# Designing a minibinder against an Xre domain antitoxin

The target is the Xre domain antitoxin component of a Flavobacteriales toxin-antitoxin system.

Target sequence: MKVSKIIIEKILNDNEFSIELAKRLGNQQQSVLGLARRNSRNLTLWEAVMFYKEKGFTEEQIFEKNTNTILQEDPNQLKFEFTEELQ

Starting binder: SNRAAERLHKLLVEAAERGEITEELIESLLTDEMVEQFEDADELGNTLDAAAQSVGPAASEIIFKATDKIIENFRRKRQ

Structure prediction before any mutation:
């Protein structure tokens, strides 16, 4: 599973976004830029995904579209996932 | 666990402690035998990034700068 080009371009082109993501992952900014340049699986770690959602991205915007079934689900129906949240 | 990743990390950290990190040294550590033990570019890049984050700023900068070239060469050799 990999992140979308939207997320990759945001990391590479928005300096503040990549710095904040690096802080959340416990990495230096240069490492996070490297993750984006090679489209690393580490960009889909839970902590990174929580950061993208905190910044307002939806799952449709976060993940590459051709990886799985379409997320046609109604958000209200998602129990499946988590109760929440948390911060 | 990947023993090649652990070995490469240790070699880079030890070289940095001796003040010996240069782009040429890093390339010399990445022999074909060493590189073949990595499953993909992600594993190799993550190993180099972790080493860069474990050493002083001068060595770290050199390792980060070398990483892009190293990953490009890795991908070229495999396809």

All structures and binding outcomes here are computed, not measured.

## Binder helix 4 and the target's arginines

Q: The binder's Asp49 rests against target Ser31 and forms a salt bridge with target Arg38. What happens to binding with Asp49→Met?

A: Predicted binding gets far weaker, and no reliable pose emerges. The starting design probably depends on that charge pair, which methionine cannot form.

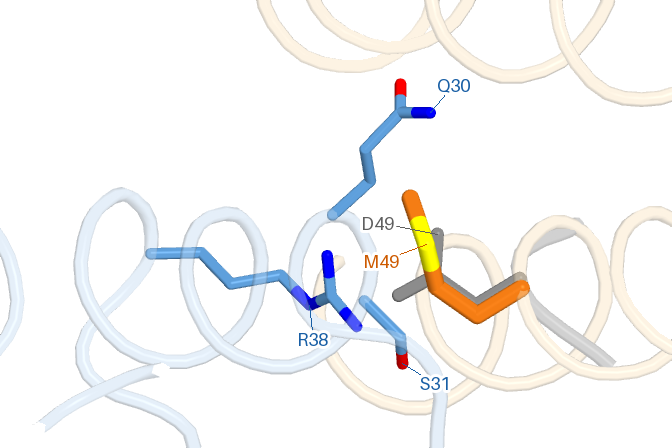
Asp49→Met overlaid on the earlier pose, with the old side chain gray, the new one orange, and target Gln30, Ser31 and Arg38 blue. Dashes in these pictures mark polar contacts in a single prediction; the description keeps to bonds found in a majority of the models.

Q: Binder Asp42 pairs with target Arg38 and Arg41 and hydrogen-bonds to Ser40, while binder Asp49 also pairs with Arg38. Would Asp42→Lys/Asp49→Ser make a stronger or weaker binder?

A: Much weaker, by prediction, with no dependable placement. Removing two acids and adding a positive charge likely suits these arginines poorly.

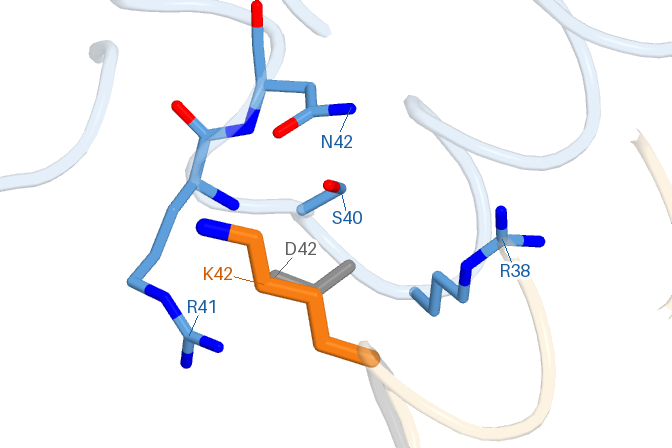
Asp42→Lys overlaid on the earlier pose, beside target Arg38, Ser40, Arg41 and Asn42.

Q: Binder Gly45 grazes target Arg38, and binder Gln53 lies against target Asn27 and Gln28, bonding to the latter's backbone. Suppose Gly45→Tyr/Gln53→Lys is introduced. What happens?

A: Binding is expected to weaken sharply, and the pose becomes uncertain. Tyrosine may crowd Arg38, or lysine may fit the target loop badly.

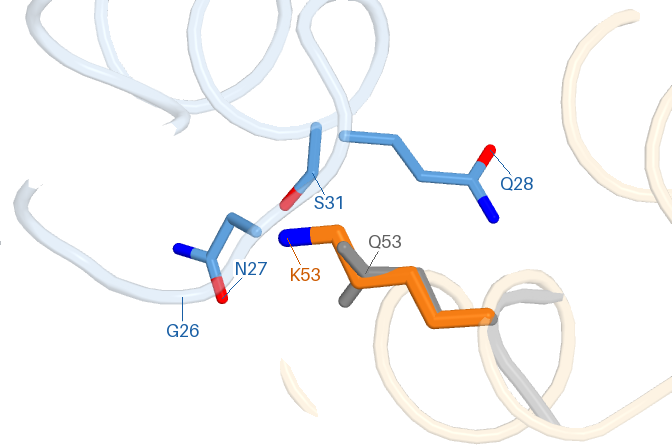
Gln53→Lys overlaid on the earlier pose, near target Asn27, Gln28 and Ser31.

Q: Beside Gly45, with its faint contact, binder Asn46 hydrogen-bonds to target Arg38. Verdict on Gly45→Asp/Asn46→Trp?

A: Beneficial, as modelled, and this becomes the working design. Asp45 forms a salt bridge with Arg38, while binder Asp42 and Asp49 lose theirs to it. Trp46 packs against target Asn42 and Leu45. Both the new charge pair and the broad ring plausibly help, though this step cannot separate them.

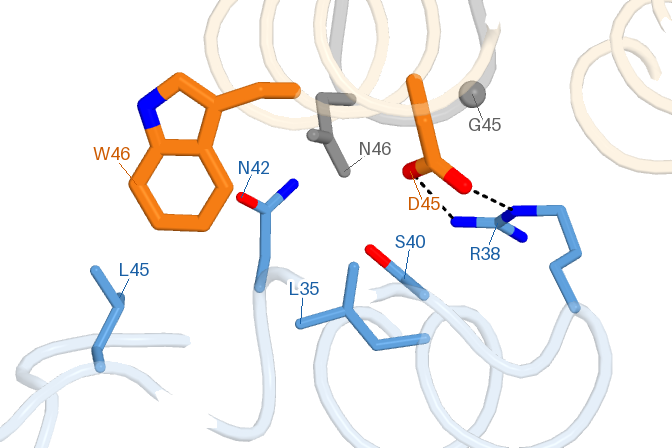
Gly45→Asp/Asn46→Trp with target Leu35, Arg38, Ser40, Asn42 and Leu45.

## Binder helices 4 and 5 around target Arg38

Q: Binder Asp42 now engages target Ser40, Arg41 and Asn42, and binder Thr67 leans on target Arg38. How does Asp42→Tyr/Thr67→Gln rate?

A: Very harmful, the prediction says, leaving no trustworthy pose. A bulky, neutral tyrosine probably cannot reproduce aspartate's close polar network, and the longer glutamine may also interfere.

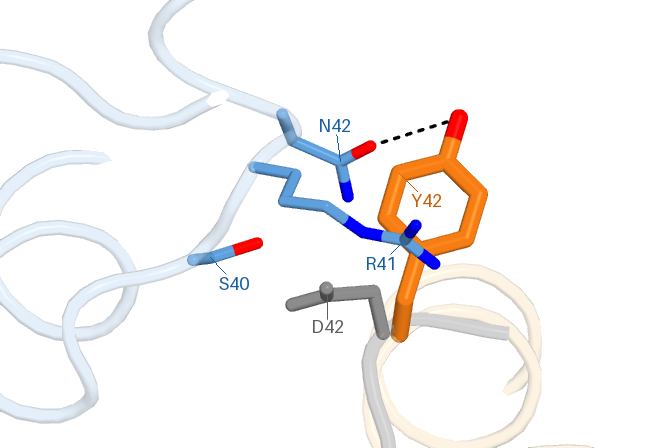
Asp42→Tyr with target Ser40, Arg41 and Asn42.

Q: Binder Ser60 only brushes target Gln28. Binder Arg75 hydrogen-bonds to the backbone of target Arg38 but sits near the target's positive Lys2. What happens if we go with Ser60→Thr/Arg75→Gln?

A: Computed binding falls steeply, with no convincing pose. Arginine's long reach to the backbone may outweigh any repulsion, although the threonine could share the blame.

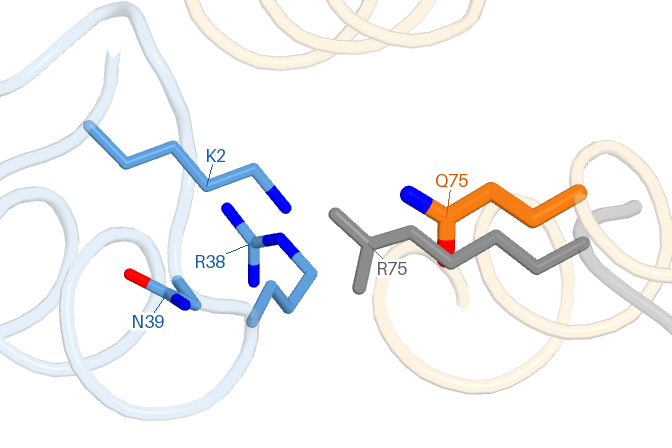
Arg75→Gln with target Lys2, Arg38 and Asn39.

Q: Binder His9, in helix 1, has no lasting target contact, while Thr67, in helix 5, touches target Arg38. With His9→Phe/Thr67→Ile, would you call the binder stronger or weaker?

A: Much stronger in the prediction, and both changes join the working design. Ile67 keeps the Arg38 contact, and binder Asp49 regains its salt bridge there. Isoleucine may better suit the hydrocarbon stretch of arginine's side chain, while Phe9 could act through the binder's fold.

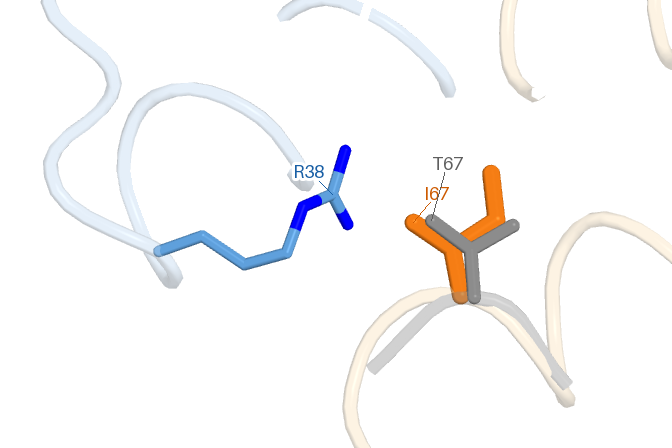
Thr67→Ile beside target Arg38, with the old binder overlaid on the new pose.

Q: Asp40, in a binder loop, pairs with target Arg41, and binder Asp45 with target Arg38. Suppose both are lengthened by Asp40→Glu/Asp45→Glu. What follows?

A: Little change in predicted binding, so the working design stays. Glu45 keeps its salt bridge and also reaches target Leu35, Ser40 and Asn42. However, Glu40 scarcely meets Arg41, binder Asp42 loses hydrogen bonds, and binder Asp49 loses its bridge. Gains and losses seem to cancel.

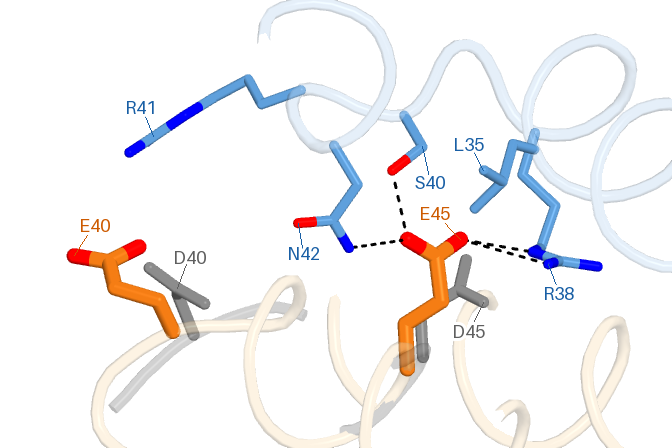
Asp40→Glu/Asp45→Glu with target Leu35, Arg38, Ser40, Arg41 and Asn42.

Q: Binder Phe64 covers target Gln30 and Ser31, and binder Arg75 bonds to the target backbone at Arg38. Verdict on Phe64→Thr/Arg75→Leu?

A: Strongly detrimental, as computed. Thr64 touches the same residues, but Leu75 makes no steady contact, and binder Asp42, Asp49 and Gln53 lose hydrogen bonds. A smaller packing surface or the missing backbone bond may loosen the wider interface.

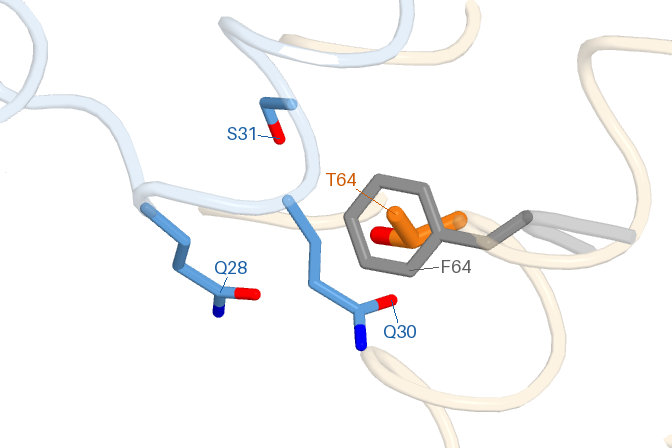
Phe64→Thr with target Gln28, Gln30 and Ser31.

## The target's stretch from Arg38 to Leu45

Q: Binder Asn2 has no regular target partner, whereas binder Asp45 pairs with target Arg38. How would you rate Asn2→Asp/Asp45→Ser?

A: Predicted to be very harmful, with the binder's position left uncertain. The lost charge pair is the likeliest cause, since serine is polar but neutral.

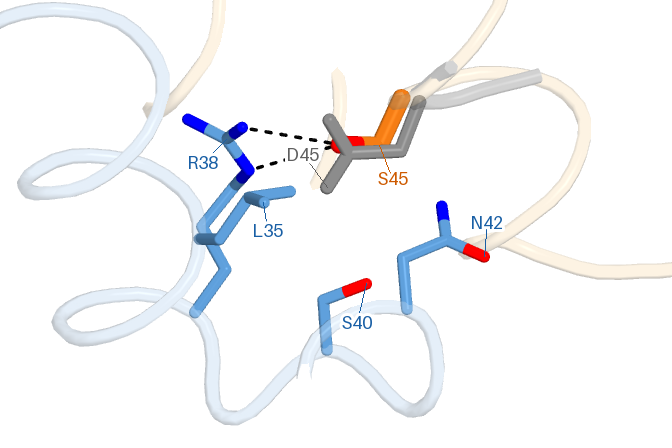
Asp45→Ser with target Leu35, Arg38, Ser40 and Asn42.

Q: Binder Trp46 sits against target Asn42 and Leu45, and binder Asn73 makes no consistent contact. What does Trp46→Asn/Asn73→Ala do to binding?

A: Modelled binding gets weaker. Asn46 hydrogen-bonds to target Asn42 but leaves Leu45. The pose shifts, costing binder Asp42 contacts with target Ser40 and Arg41 while adding hydrogen bonds to target Gln28 and Ser31. The large ring probably helps seat this end of helix 4.

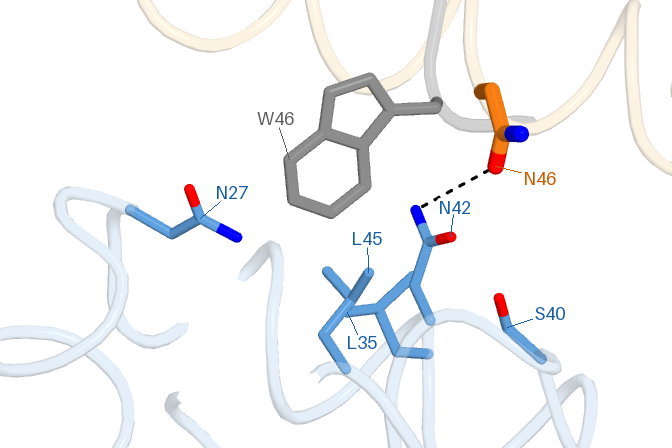
Trp46→Asn with target Asn27, Leu35, Ser40, Asn42 and Leu45.

Q: Binder Asp42 bonds to the target from Ser40 to Asn42, and binder Ile67 lies on target Arg38. Is the binder stronger or weaker after Asp42→Asn/Ile67→Asp?

A: Far weaker, as predicted, and without a reliable pose. Asparagine gives up the charge facing target Arg41, and aspartate removes nonpolar packing. Either could explain the drop.

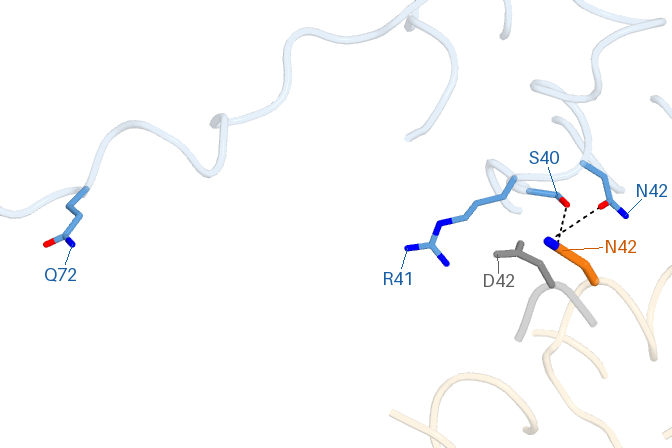
Binder Asp42→Asn with target Ser40, Arg41, Asn42 and Gln72.

## The target's stretch from Asn27 to Arg38

Q: Binder Gln53 nestles against target Asn27 and Gln28 and bonds to the Gln28 backbone. Suppose we introduce Gln53→His. What happens?

A: Binding is predicted to weaken greatly. His53 keeps the backbone bond and the Asn27 contact but stops packing against Gln28, which binder Phe64 now touches. Binder Asp49 loses its salt bridge. These modest differences do not fully explain so large a drop.

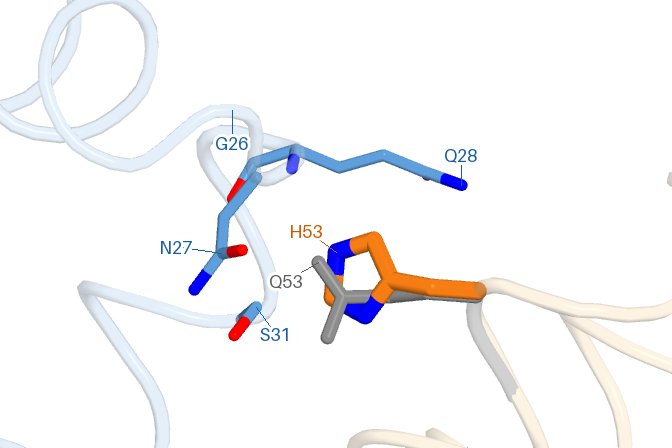
Gln53→His near target Asn27, Gln28 and Ser31, with the old binder overlaid on the new pose.

Q: Binder Ser1 has no stable target contact, and binder Ile71 presses against target Arg38. Verdict on Ser1→Tyr/Ile71→Asn?

A: Highly detrimental in the prediction, with no credible pose. Polar asparagine is probably a poor substitute for the hydrophobic surface beside that arginine.

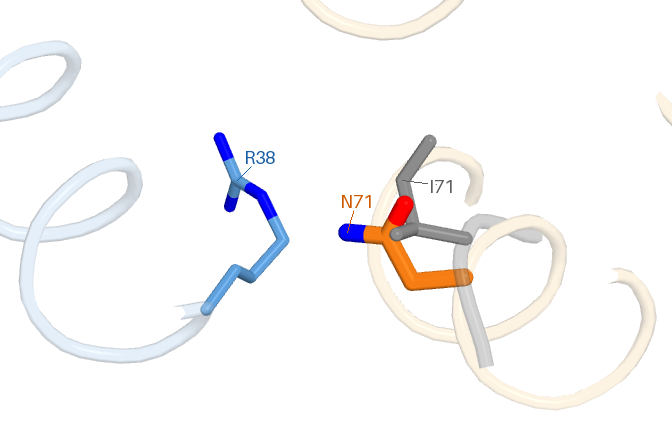
Ile71→Asn overlaid on the earlier pose, beside target Arg38.

Q: Asn2→Ala/Ile71→Asp alters a binder residue with no steady contact and puts an acid where isoleucine meets target Arg38. How does it rate?

A: Very harmful, as computed, and the pose is again unresolved. Although neither step isolates position 71, together they suggest it needs nonpolar packing more than an opposite charge.

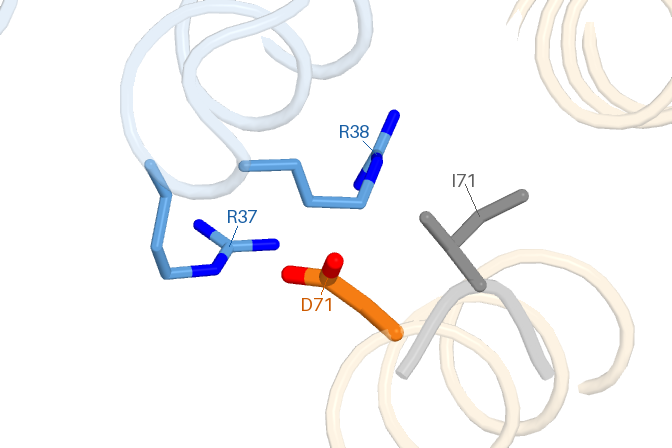
Ile71→Asp overlaid on the earlier pose, beside target Arg37 and Arg38.

Q: Binder Ile67 rests on target Arg38, whose backbone accepts a hydrogen bond from binder Arg75. What happens with Ile67→Val/Arg75→Phe?

A: Expected binding becomes far weaker, with no dependable pose. Valine offers less surface, and phenylalanine's ring cannot make that bond. Every replacement of Arg75 fares badly, which suggests the bond matters, though each comes with another change.

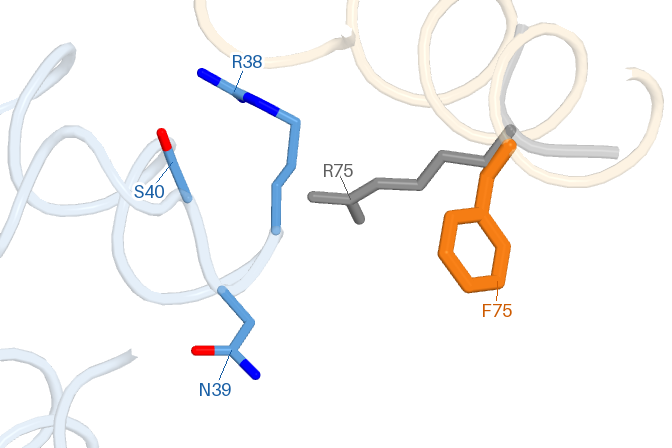
Arg75→Phe overlaid on the earlier pose, near target Arg38, Asn39 and Ser40.

Q: In the working design, Asp49 hydrogen-bonds to target Ser31 and pairs with target Arg38. If Asp49→Met is made here, is the binder stronger or weaker?

A: Stronger, by prediction, and the change is kept. Met49 packs against target Ser31 and Leu35, and binder Gln53 gains hydrogen bonds to target Asn27 and Ser31. The same change is very damaging in the starting design. Probably binder Asp45 now supplies the charge that Arg38 needs, freeing position 49 for hydrophobic packing.

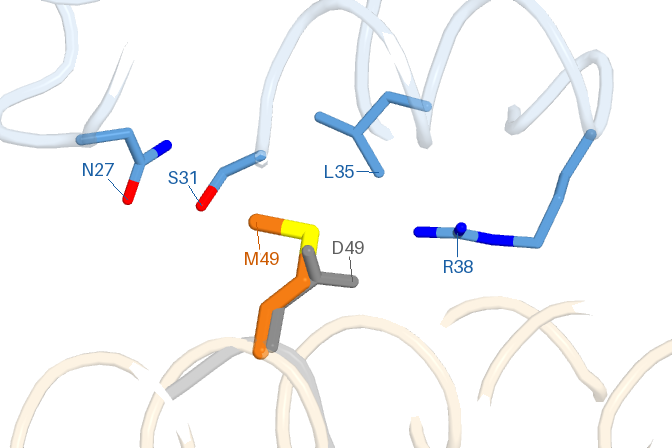
Asp49→Met with target Asn27, Ser31, Leu35 and Arg38.

## The whole interface

The best design carries His9→Phe/Gly45→Asp/Asn46→Trp/Asp49→Met/Thr67→Ile. It is predicted to bind far better than the start, with a confidently modelled interface.

Final binder: SNRAAERLFKLLVEAAERGEITEELIESLLTDEMVEQFEDADELDWTLMAAAQSVGPAASEIIFKAIDKIIENFRRKRQ

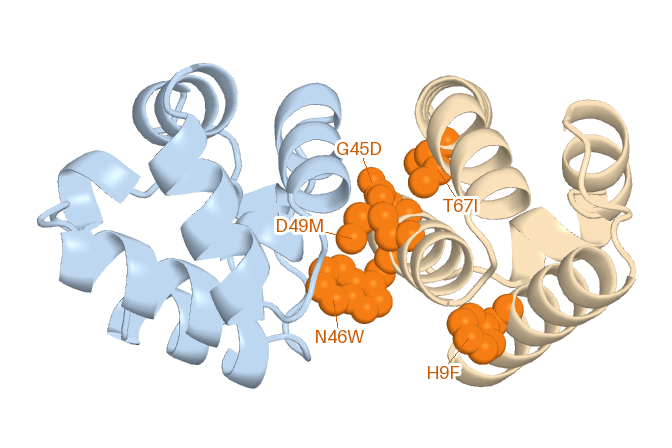
The final complex, with the target pale blue, the binder pale orange, and side chains that differ from the start as orange spheres.

The predictions favor a binder that surrounds target Arg38 with complementary chemistry. On the binder, Asp45 and Asp68 provide negative charge, Ile67 and Ile71 provide nonpolar packing, and Arg75 reaches the arginine's backbone. Asp68, which is never varied, also pairs with target Arg37.

To one side, they favor binder Asp42 for hydrogen bonds to the target from Ser40 to Asn42, and a large aromatic at binder position 46 against target Leu45. To the other, they favor binder Gln53 at the target's Asn27 and Gln28 loop, and binder Phe64 over target Gln30 and Ser31. Methionine suits binder position 49, but apparently only once Arg38 is well held.

They disfavor removing the acids at binder positions 42 and 45, putting acids or amides at 67 or 71, and the tested replacements of Gln53 and Arg75. Most of these preferences come from paired changes, so the most direct evidence is for glutamine over histidine at 53 and for the importance of context at 49.